Minibinder design against a Pedobacter endophyticus cold shock domain-containing protein

The target was a cold shock domain-containing protein from Pedobacter endophyticus, or possibly one domain of it.

Target sequence: MIRKQHYENYLEPGAFMAFYAKQMRLGKIKMVDTSKGIGFIEDENEQDIAFCLENTNDSLYAGDKVAFEIVLGEHGLMATNIKQI

Starting binder sequence: SLEELLDLLEGLRDAIDNPKKAKAAAKRMIKYAEEQLAKGFIDKEFFNYIRAGLDQVLEDYRNGKPESEVLKVIDFIEALIKKEKKKKKKKKKQ

Co-folded model of the target and the binder:
Amino acid sequence: MIRKQHYENYLEPGAFMAFYAKQMRLGKIKMVDTSKGIGFIEDENEQDIAFCLENTNDSLYAGDKVAFEIVLGEHGLMATNIKQI
Amino acid sequence: SLEELLDLLEGLRDAIDNPKKAKAAAKRMIKYAEEQLAKGFIDKEFFNYIRAGLDQVLEDYRNGKPESEVLKVIDFIEALIKKEKKKKKKKKKQ
Repeated sequence: MIRKQHYENYLEPGAFMAFYAKQMRLGKIKMVDTSKGIGFIEDENEQDIAFCLENTNDSLYAGDKVAFEIVLGEHGLMATNIKQI
Repeated sequence: SLEELLDLLEGLRDAIDNPKKAKAAAKRMIKYAEEQLAKGFIDKEFFNYIRAGLDQVLEDYRNGKPESEVLKVIDFIEALIKKEKKKKKKKKKQ
């Protein structure tokens, strides 16, 4: 059972959810480590955003241009819903 | 330290009207927070919220959001740091 991360914020819950619910981003696959099942996207702010391979439907390679959503989960900021563009 | 995080945040706030300086300040604060997490001086939950707030600052500037929107995020980050300072003071008294 995956424990939902507890969000403590000083804003109304709806405002916090809007903070991250509409964060569609663009980036480029920086690296994929198949042995560890993780990868990183370099976003348009030159920051590395992690993703889990198990949450991807396509093969992804370094250099691929992607669209993705950022979410704040148990392991921090993570890219999800990754799509090649 | 939490004091240094607050100092870095004030540096970001002071640069609010200069997107280049503000983005550099936010990236510096991210790096400092990552170092504090790696050394065990802050916990992962606190780090995750700080990191999310600073990410939003960078993204707001990239999207050309008005300064008032960026200031809301800075206020959120400030409140997080101050809450963490209060939590540590309570632990010292126990």

All structures and binding outcomes described here came from computation, and none was measured.

The first design was N48T+D55Y, both in the binder's third helix. Asn48 had rested on target Gly76, while Asp55 had formed a salt bridge with target Arg25, touched Leu77 and sat near the like charge of Asp43. The pair was predicted to bind more weakly than the start. Thr48 added target Leu72, and Tyr55 spread from Tyr20 to Ile70, hydrogen bonding to Arg25, Asp43 and Asn45. Binder Gln56 lost its hydrogen bond to target Gln23. The added contacts may not have repaid the lost interactions, but neither swap could be blamed alone.

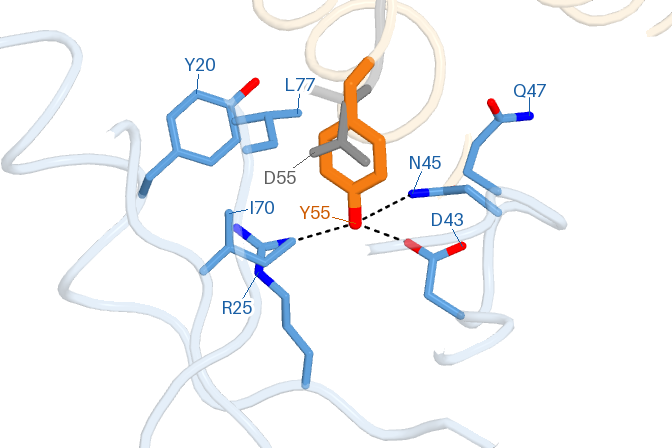
D55Y with target Tyr20, Arg25, Asp43, Asn45 and Ile70, showing the old side chain in gray, the new one in orange and target residues in blue. In every panel, a dashed line is a polar contact in that particular model; only those that persist from model to model count as bonds in the text.

A52L enlarged a third-helix alanine that lay against target Tyr20 and Leu72. Predicted binding weakened. The leucine met target Met17 and Leu77 in place of those partners, suggesting that a longer side chain could not settle where the methyl group had.

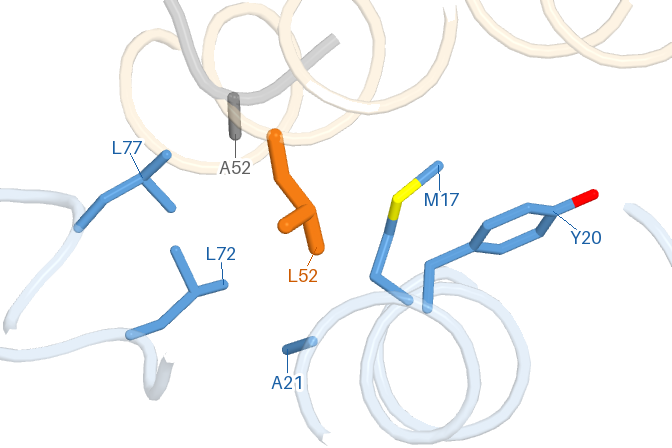
A52L with target Met17, Tyr20, Leu72 and Leu77.

A52T+A79R changed the same alanine, along with a fourth-helix alanine that had no regular target contact. This design was predicted to bind more weakly. Thr52 kept target Tyr20 and traded Leu72 for Phe16 and Met17, Arg79 reached target Leu11, and binder Asn48 left target Gly76. A branched, polar residue may have suited the greasy site at 52 poorly, though the arginine could also have contributed.

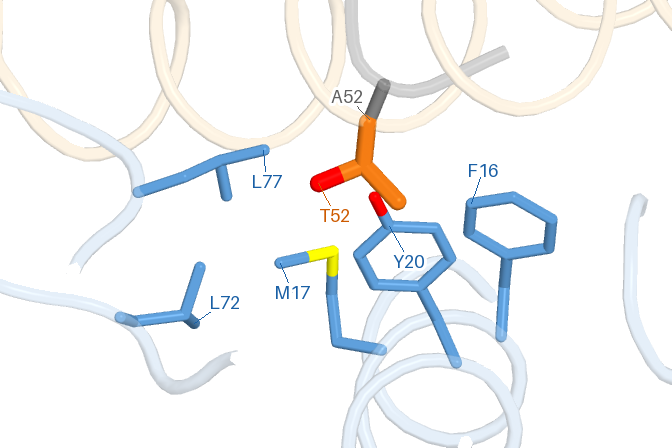
A52T with target Phe16, Met17, Tyr20 and Leu72.

D55W put a large aromatic ring in place of the aspartate paired with target Arg25. The model predicted about the same binding, and the start remained the running best. The binder shifted, with Trp55 lying against target Ile49, Ile70 and Leu77 and hydrogen bonding to Gln47. Binder Glu59 lost its own salt bridge to Arg25, while binder Gln56 gained a hydrogen bond there. New nonpolar contact plausibly offset the lost charge pairs.

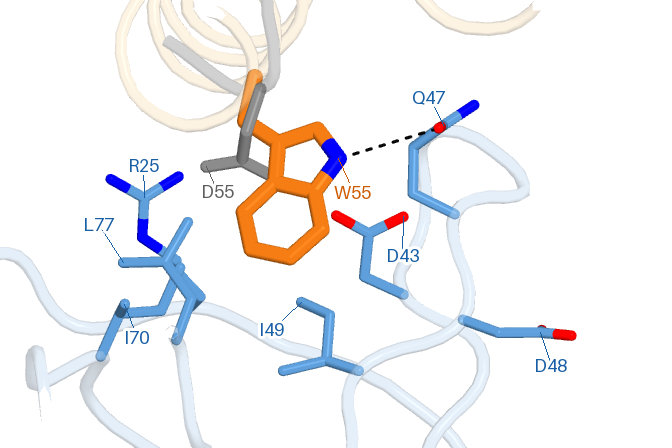
D55W with target Arg25, Gln47, Ile49, Ile70 and Leu77.

E45S shortened a third-helix glutamate that had no consistent partner on the target. Predicted binding hardly moved. The serine found no partner either, so the position probably mattered little, although binder Phe76 lost touch with target Leu11.

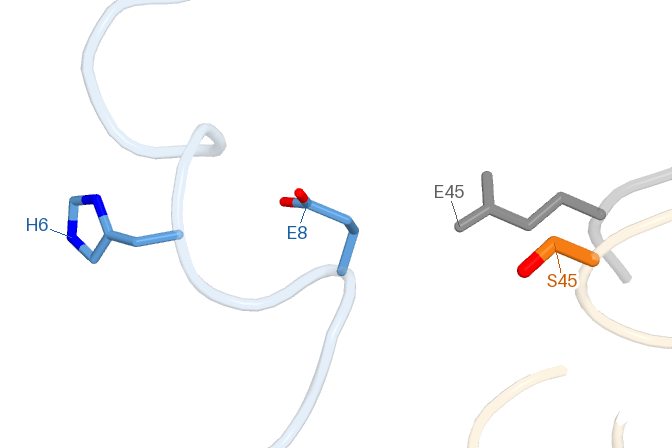
E45S with target His6 and Glu8.

D55N removed the charge from the aspartate lying between target Arg25 and Asp43 while keeping its shape. Weaker binding was predicted. In a shifted pose, Asn55 hydrogen bonded to Arg25 and still touched target Leu77, and binder Arg51 bonded to the backbone of target Asp48. The amide likely gave up the salt bridge without offering the nonpolar surface that tryptophan had brought.

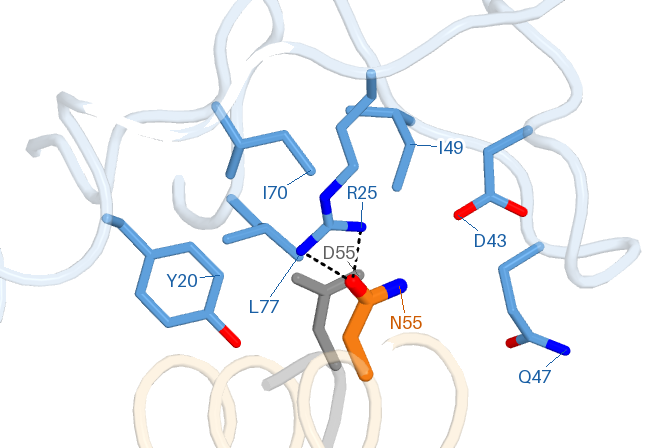
D55N with target Arg25, Asp43, Gln47 and Leu77.

Y49V took away a third-helix ring that leaned on target Phe16 and Leu72. The design was predicted to bind about as tightly as the running best. Valine made no lasting contact with the target, which implied that the tyrosine's packing had added little.

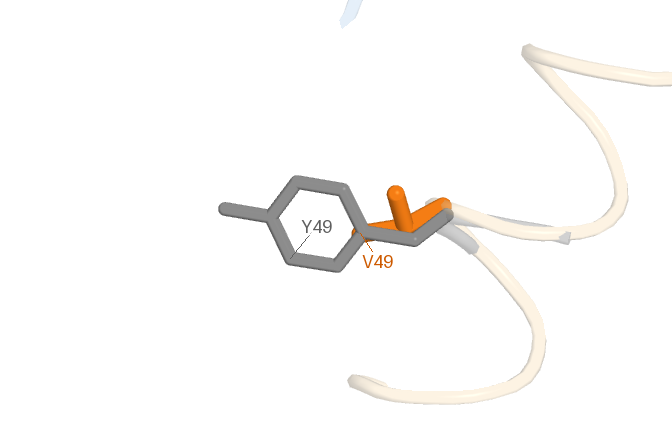
Y49V, with the old binder laid onto the new pose and no target residue near enough to draw.

G53A added a methyl group at a third-helix glycine with no stable target contact. The prediction was essentially unchanged. Ala53 reached target Phe16, but that contact, even with alanine's greater liking for helices, apparently counted for little.

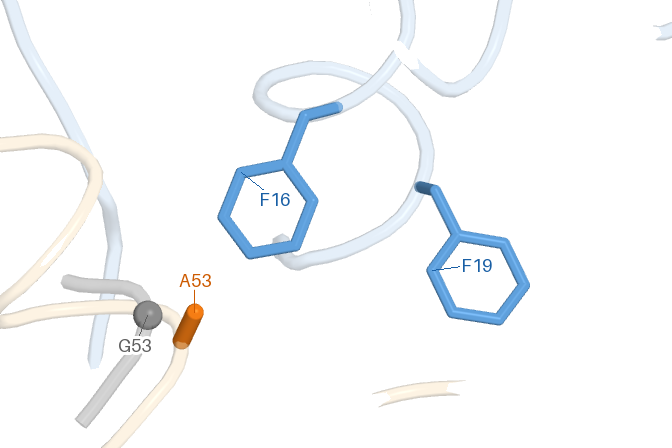
G53A with target Phe16 and Phe19.

E59S cut back a third-helix glutamate that lay along target Arg25, formed a salt bridge with it and hydrogen bonded to target Asn45. This design was predicted to bind far more weakly. Serine only grazed target Gln23, Arg25 and Asn45, and was probably too short to span the gap. Since D55W had lost the same salt bridge with no net penalty, the bond to Asn45 may have been an important part of the loss.

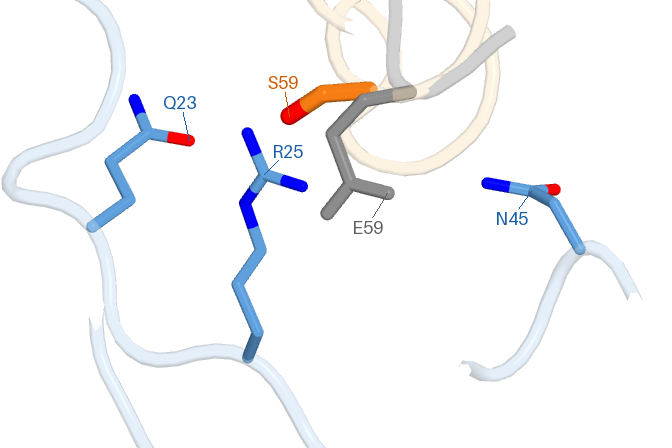
E59S with target Gln23, Arg25 and Asn45.

A52K+E59V replaced both the alanine against target Tyr20 and Leu72 and the glutamate linking target Arg25 and Asn45. Predicted binding fell sharply. The binder could not be placed reliably, so no new contacts could be read. A long, charged lysine in a snug nonpolar site and a valine unable to make the glutamate's polar bonds were both plausible causes.

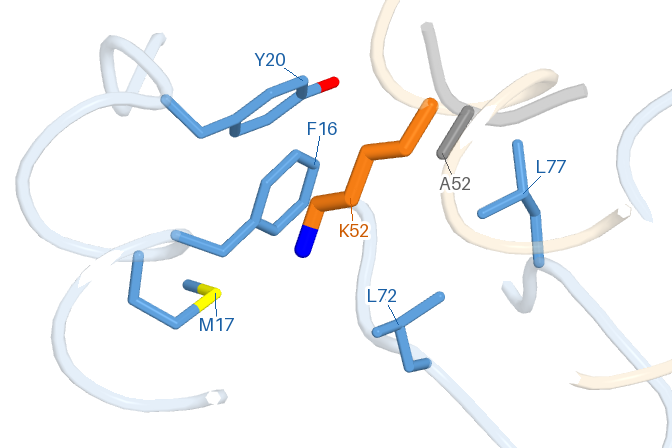
A52K with target Phe16, Met17, Tyr20 and Leu72.

D55P+L58F changed the aspartate beside target Arg25 and a leucine, one turn along, that rested on target Asn45 and Gln47. The model predicted much weaker binding. It again gave no trustworthy arrangement of the complex. Proline lacks a backbone amide hydrogen and may have disrupted the third helix, though crowding by the phenylalanine could not be excluded.

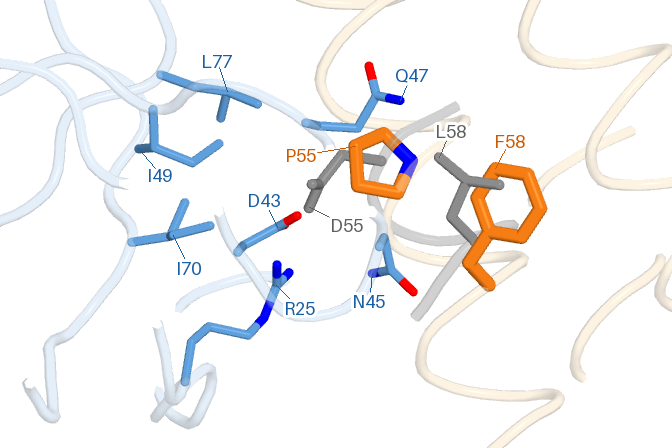
D55P+L58F laid onto the earlier design's pose, with target Arg25, Asp43, Asn45 and Gln47.

Y49F removed only the hydroxyl from the ring that touched target Phe16 and Leu72. No real change in binding was predicted, and the start was still the running best. Phe49 kept both partners and added target Pro13. Together with the valine result, this pointed to a tolerant position.

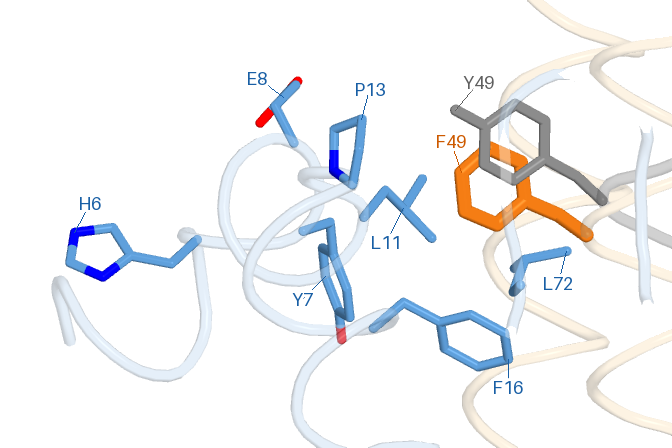
Y49F with target Pro13, Phe16 and Leu72.

D55L put a medium-sized hydrocarbon side chain where aspartate had paired with target Arg25 and sat close to Asp43. It was predicted to bind more tightly and became the running best. The binder moved, and Leu55 settled against target Gln47. Binder Arg51 bonded to the backbone of target Asp48, and binder Gln56 gained contact with target Phe16 and a hydrogen bond to Arg25, while binder Glu59 lost its salt bridge. Relief of charge repulsion could not be the whole explanation, because asparagine had offered that too. A nonpolar residue of moderate size may have let the helix seat better.

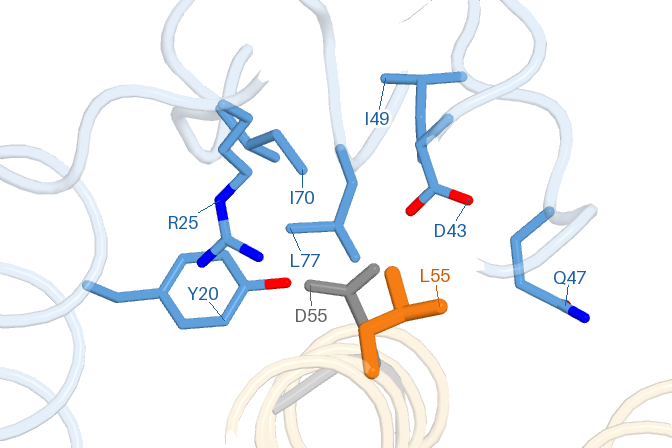
D55L with target Arg25, Asp43, Gln47 and Ile49.

D60Y+N63Q, built on the D55L design, changed two third-helix residues that had no persistent target contact. Tighter binding was predicted, and both swaps were carried into the running best. Tyr60 only brushed target Tyr10 and Phe19, and Gln63 just reached target Gln23. Such light contacts did not explain the gain, and neither swap was tested alone.

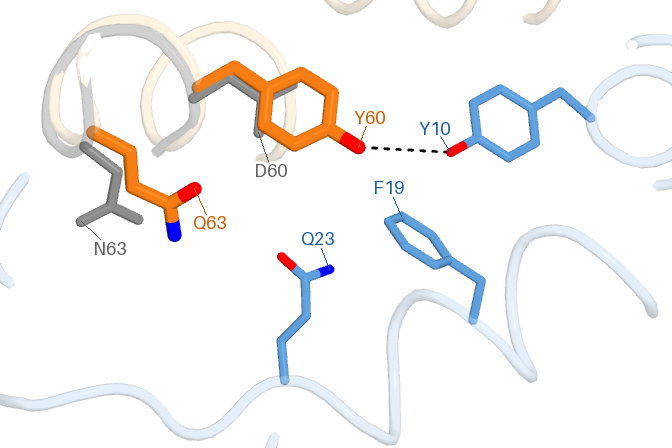
D60Y+N63Q with target Tyr10, Phe19 and Gln23.

K27R exchanged one positive residue for another in the second helix, where lysine formed a salt bridge with target Glu46. Predicted binding stayed level, and the lysine was retained. Arg27 instead hydrogen bonded to the backbone of target Asn45, apparently an even trade.

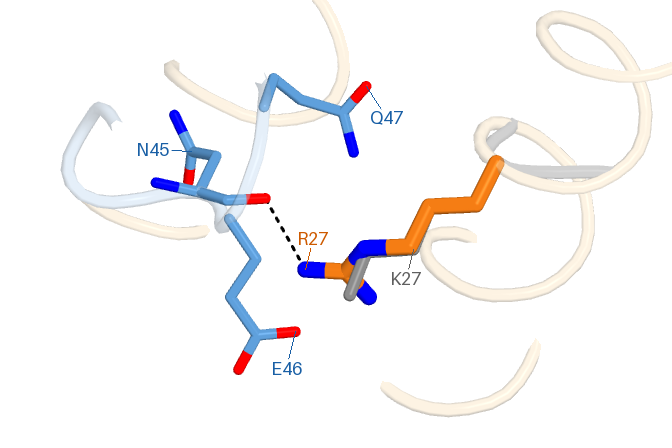
K27R with target Asn45, Glu46 and Gln47.

F76G removed a fourth-helix ring nestled among target Tyr10, Leu11, Pro13 and Phe16. The result was predicted to bind far more weakly than the running best. Glycine scarcely reached Leu11, and other contacts fell away, including binder Gln56 with target Phe16 and binder Lys72 with target Tyr10. The ring had probably anchored the binder on this hydrophobic patch, and glycine may also have loosened the helix.

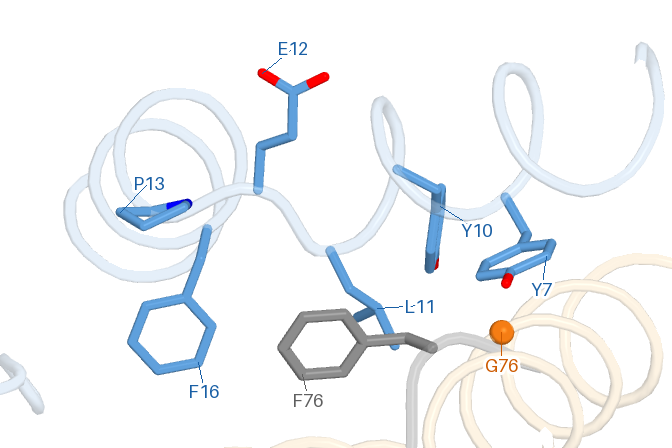
F76G with target Tyr10, Leu11, Pro13 and Phe16.

The best design overall was D55L+D60Y+N63Q. It was predicted to bind far more tightly than the start, and its interface was modelled with confidence.

Final binder sequence: SLEELLDLLEGLRDAIDNPKKAKAAAKRMIKYAEEQLAKGFIDKEFFNYIRAGLLQVLEYYRQGKPESEVLKVIDFIEALIKKEKKKKKKKKKQ

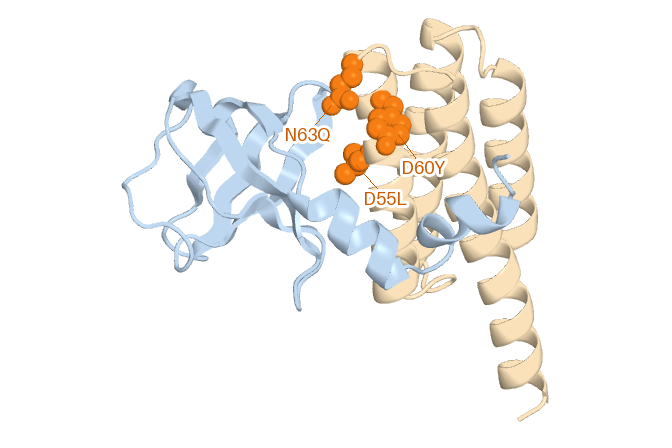
The whole final complex, with the target in pale blue, the binder in pale orange and the side chains that differ from the start as orange spheres.

The predictions favored a binder whose third and fourth helices covered the target's hydrophobic surface and met its polar edge. Binder position 76 called for a large nonpolar residue, here phenylalanine, against target Tyr10, Leu11, Pro13 and Phe16. Position 52 did best as alanine, finally lying against target Met17, Tyr20 and Leu77. Position 59 favored the reach and polarity of glutamate, which kept its hydrogen bond to target Asn45. At 55, leucine against target Gln47 was the best residue tried, and Tyr60 with Gln63 helped as a pair.

Binder Arg51, Gln56 and Arg62 supplied further polar links to target Asp48, Arg25 and Glu44, respectively, but were never varied. Positions 27, 45, 49 and 53 tolerated the swaps tried without a predicted gain. The predictions argued against enlarging Ala52, shortening Glu59, stripping Phe76, placing asparagine at 55 and, less certainly, putting proline in the third helix. Extra contacts alone were no guide to tighter predicted binding.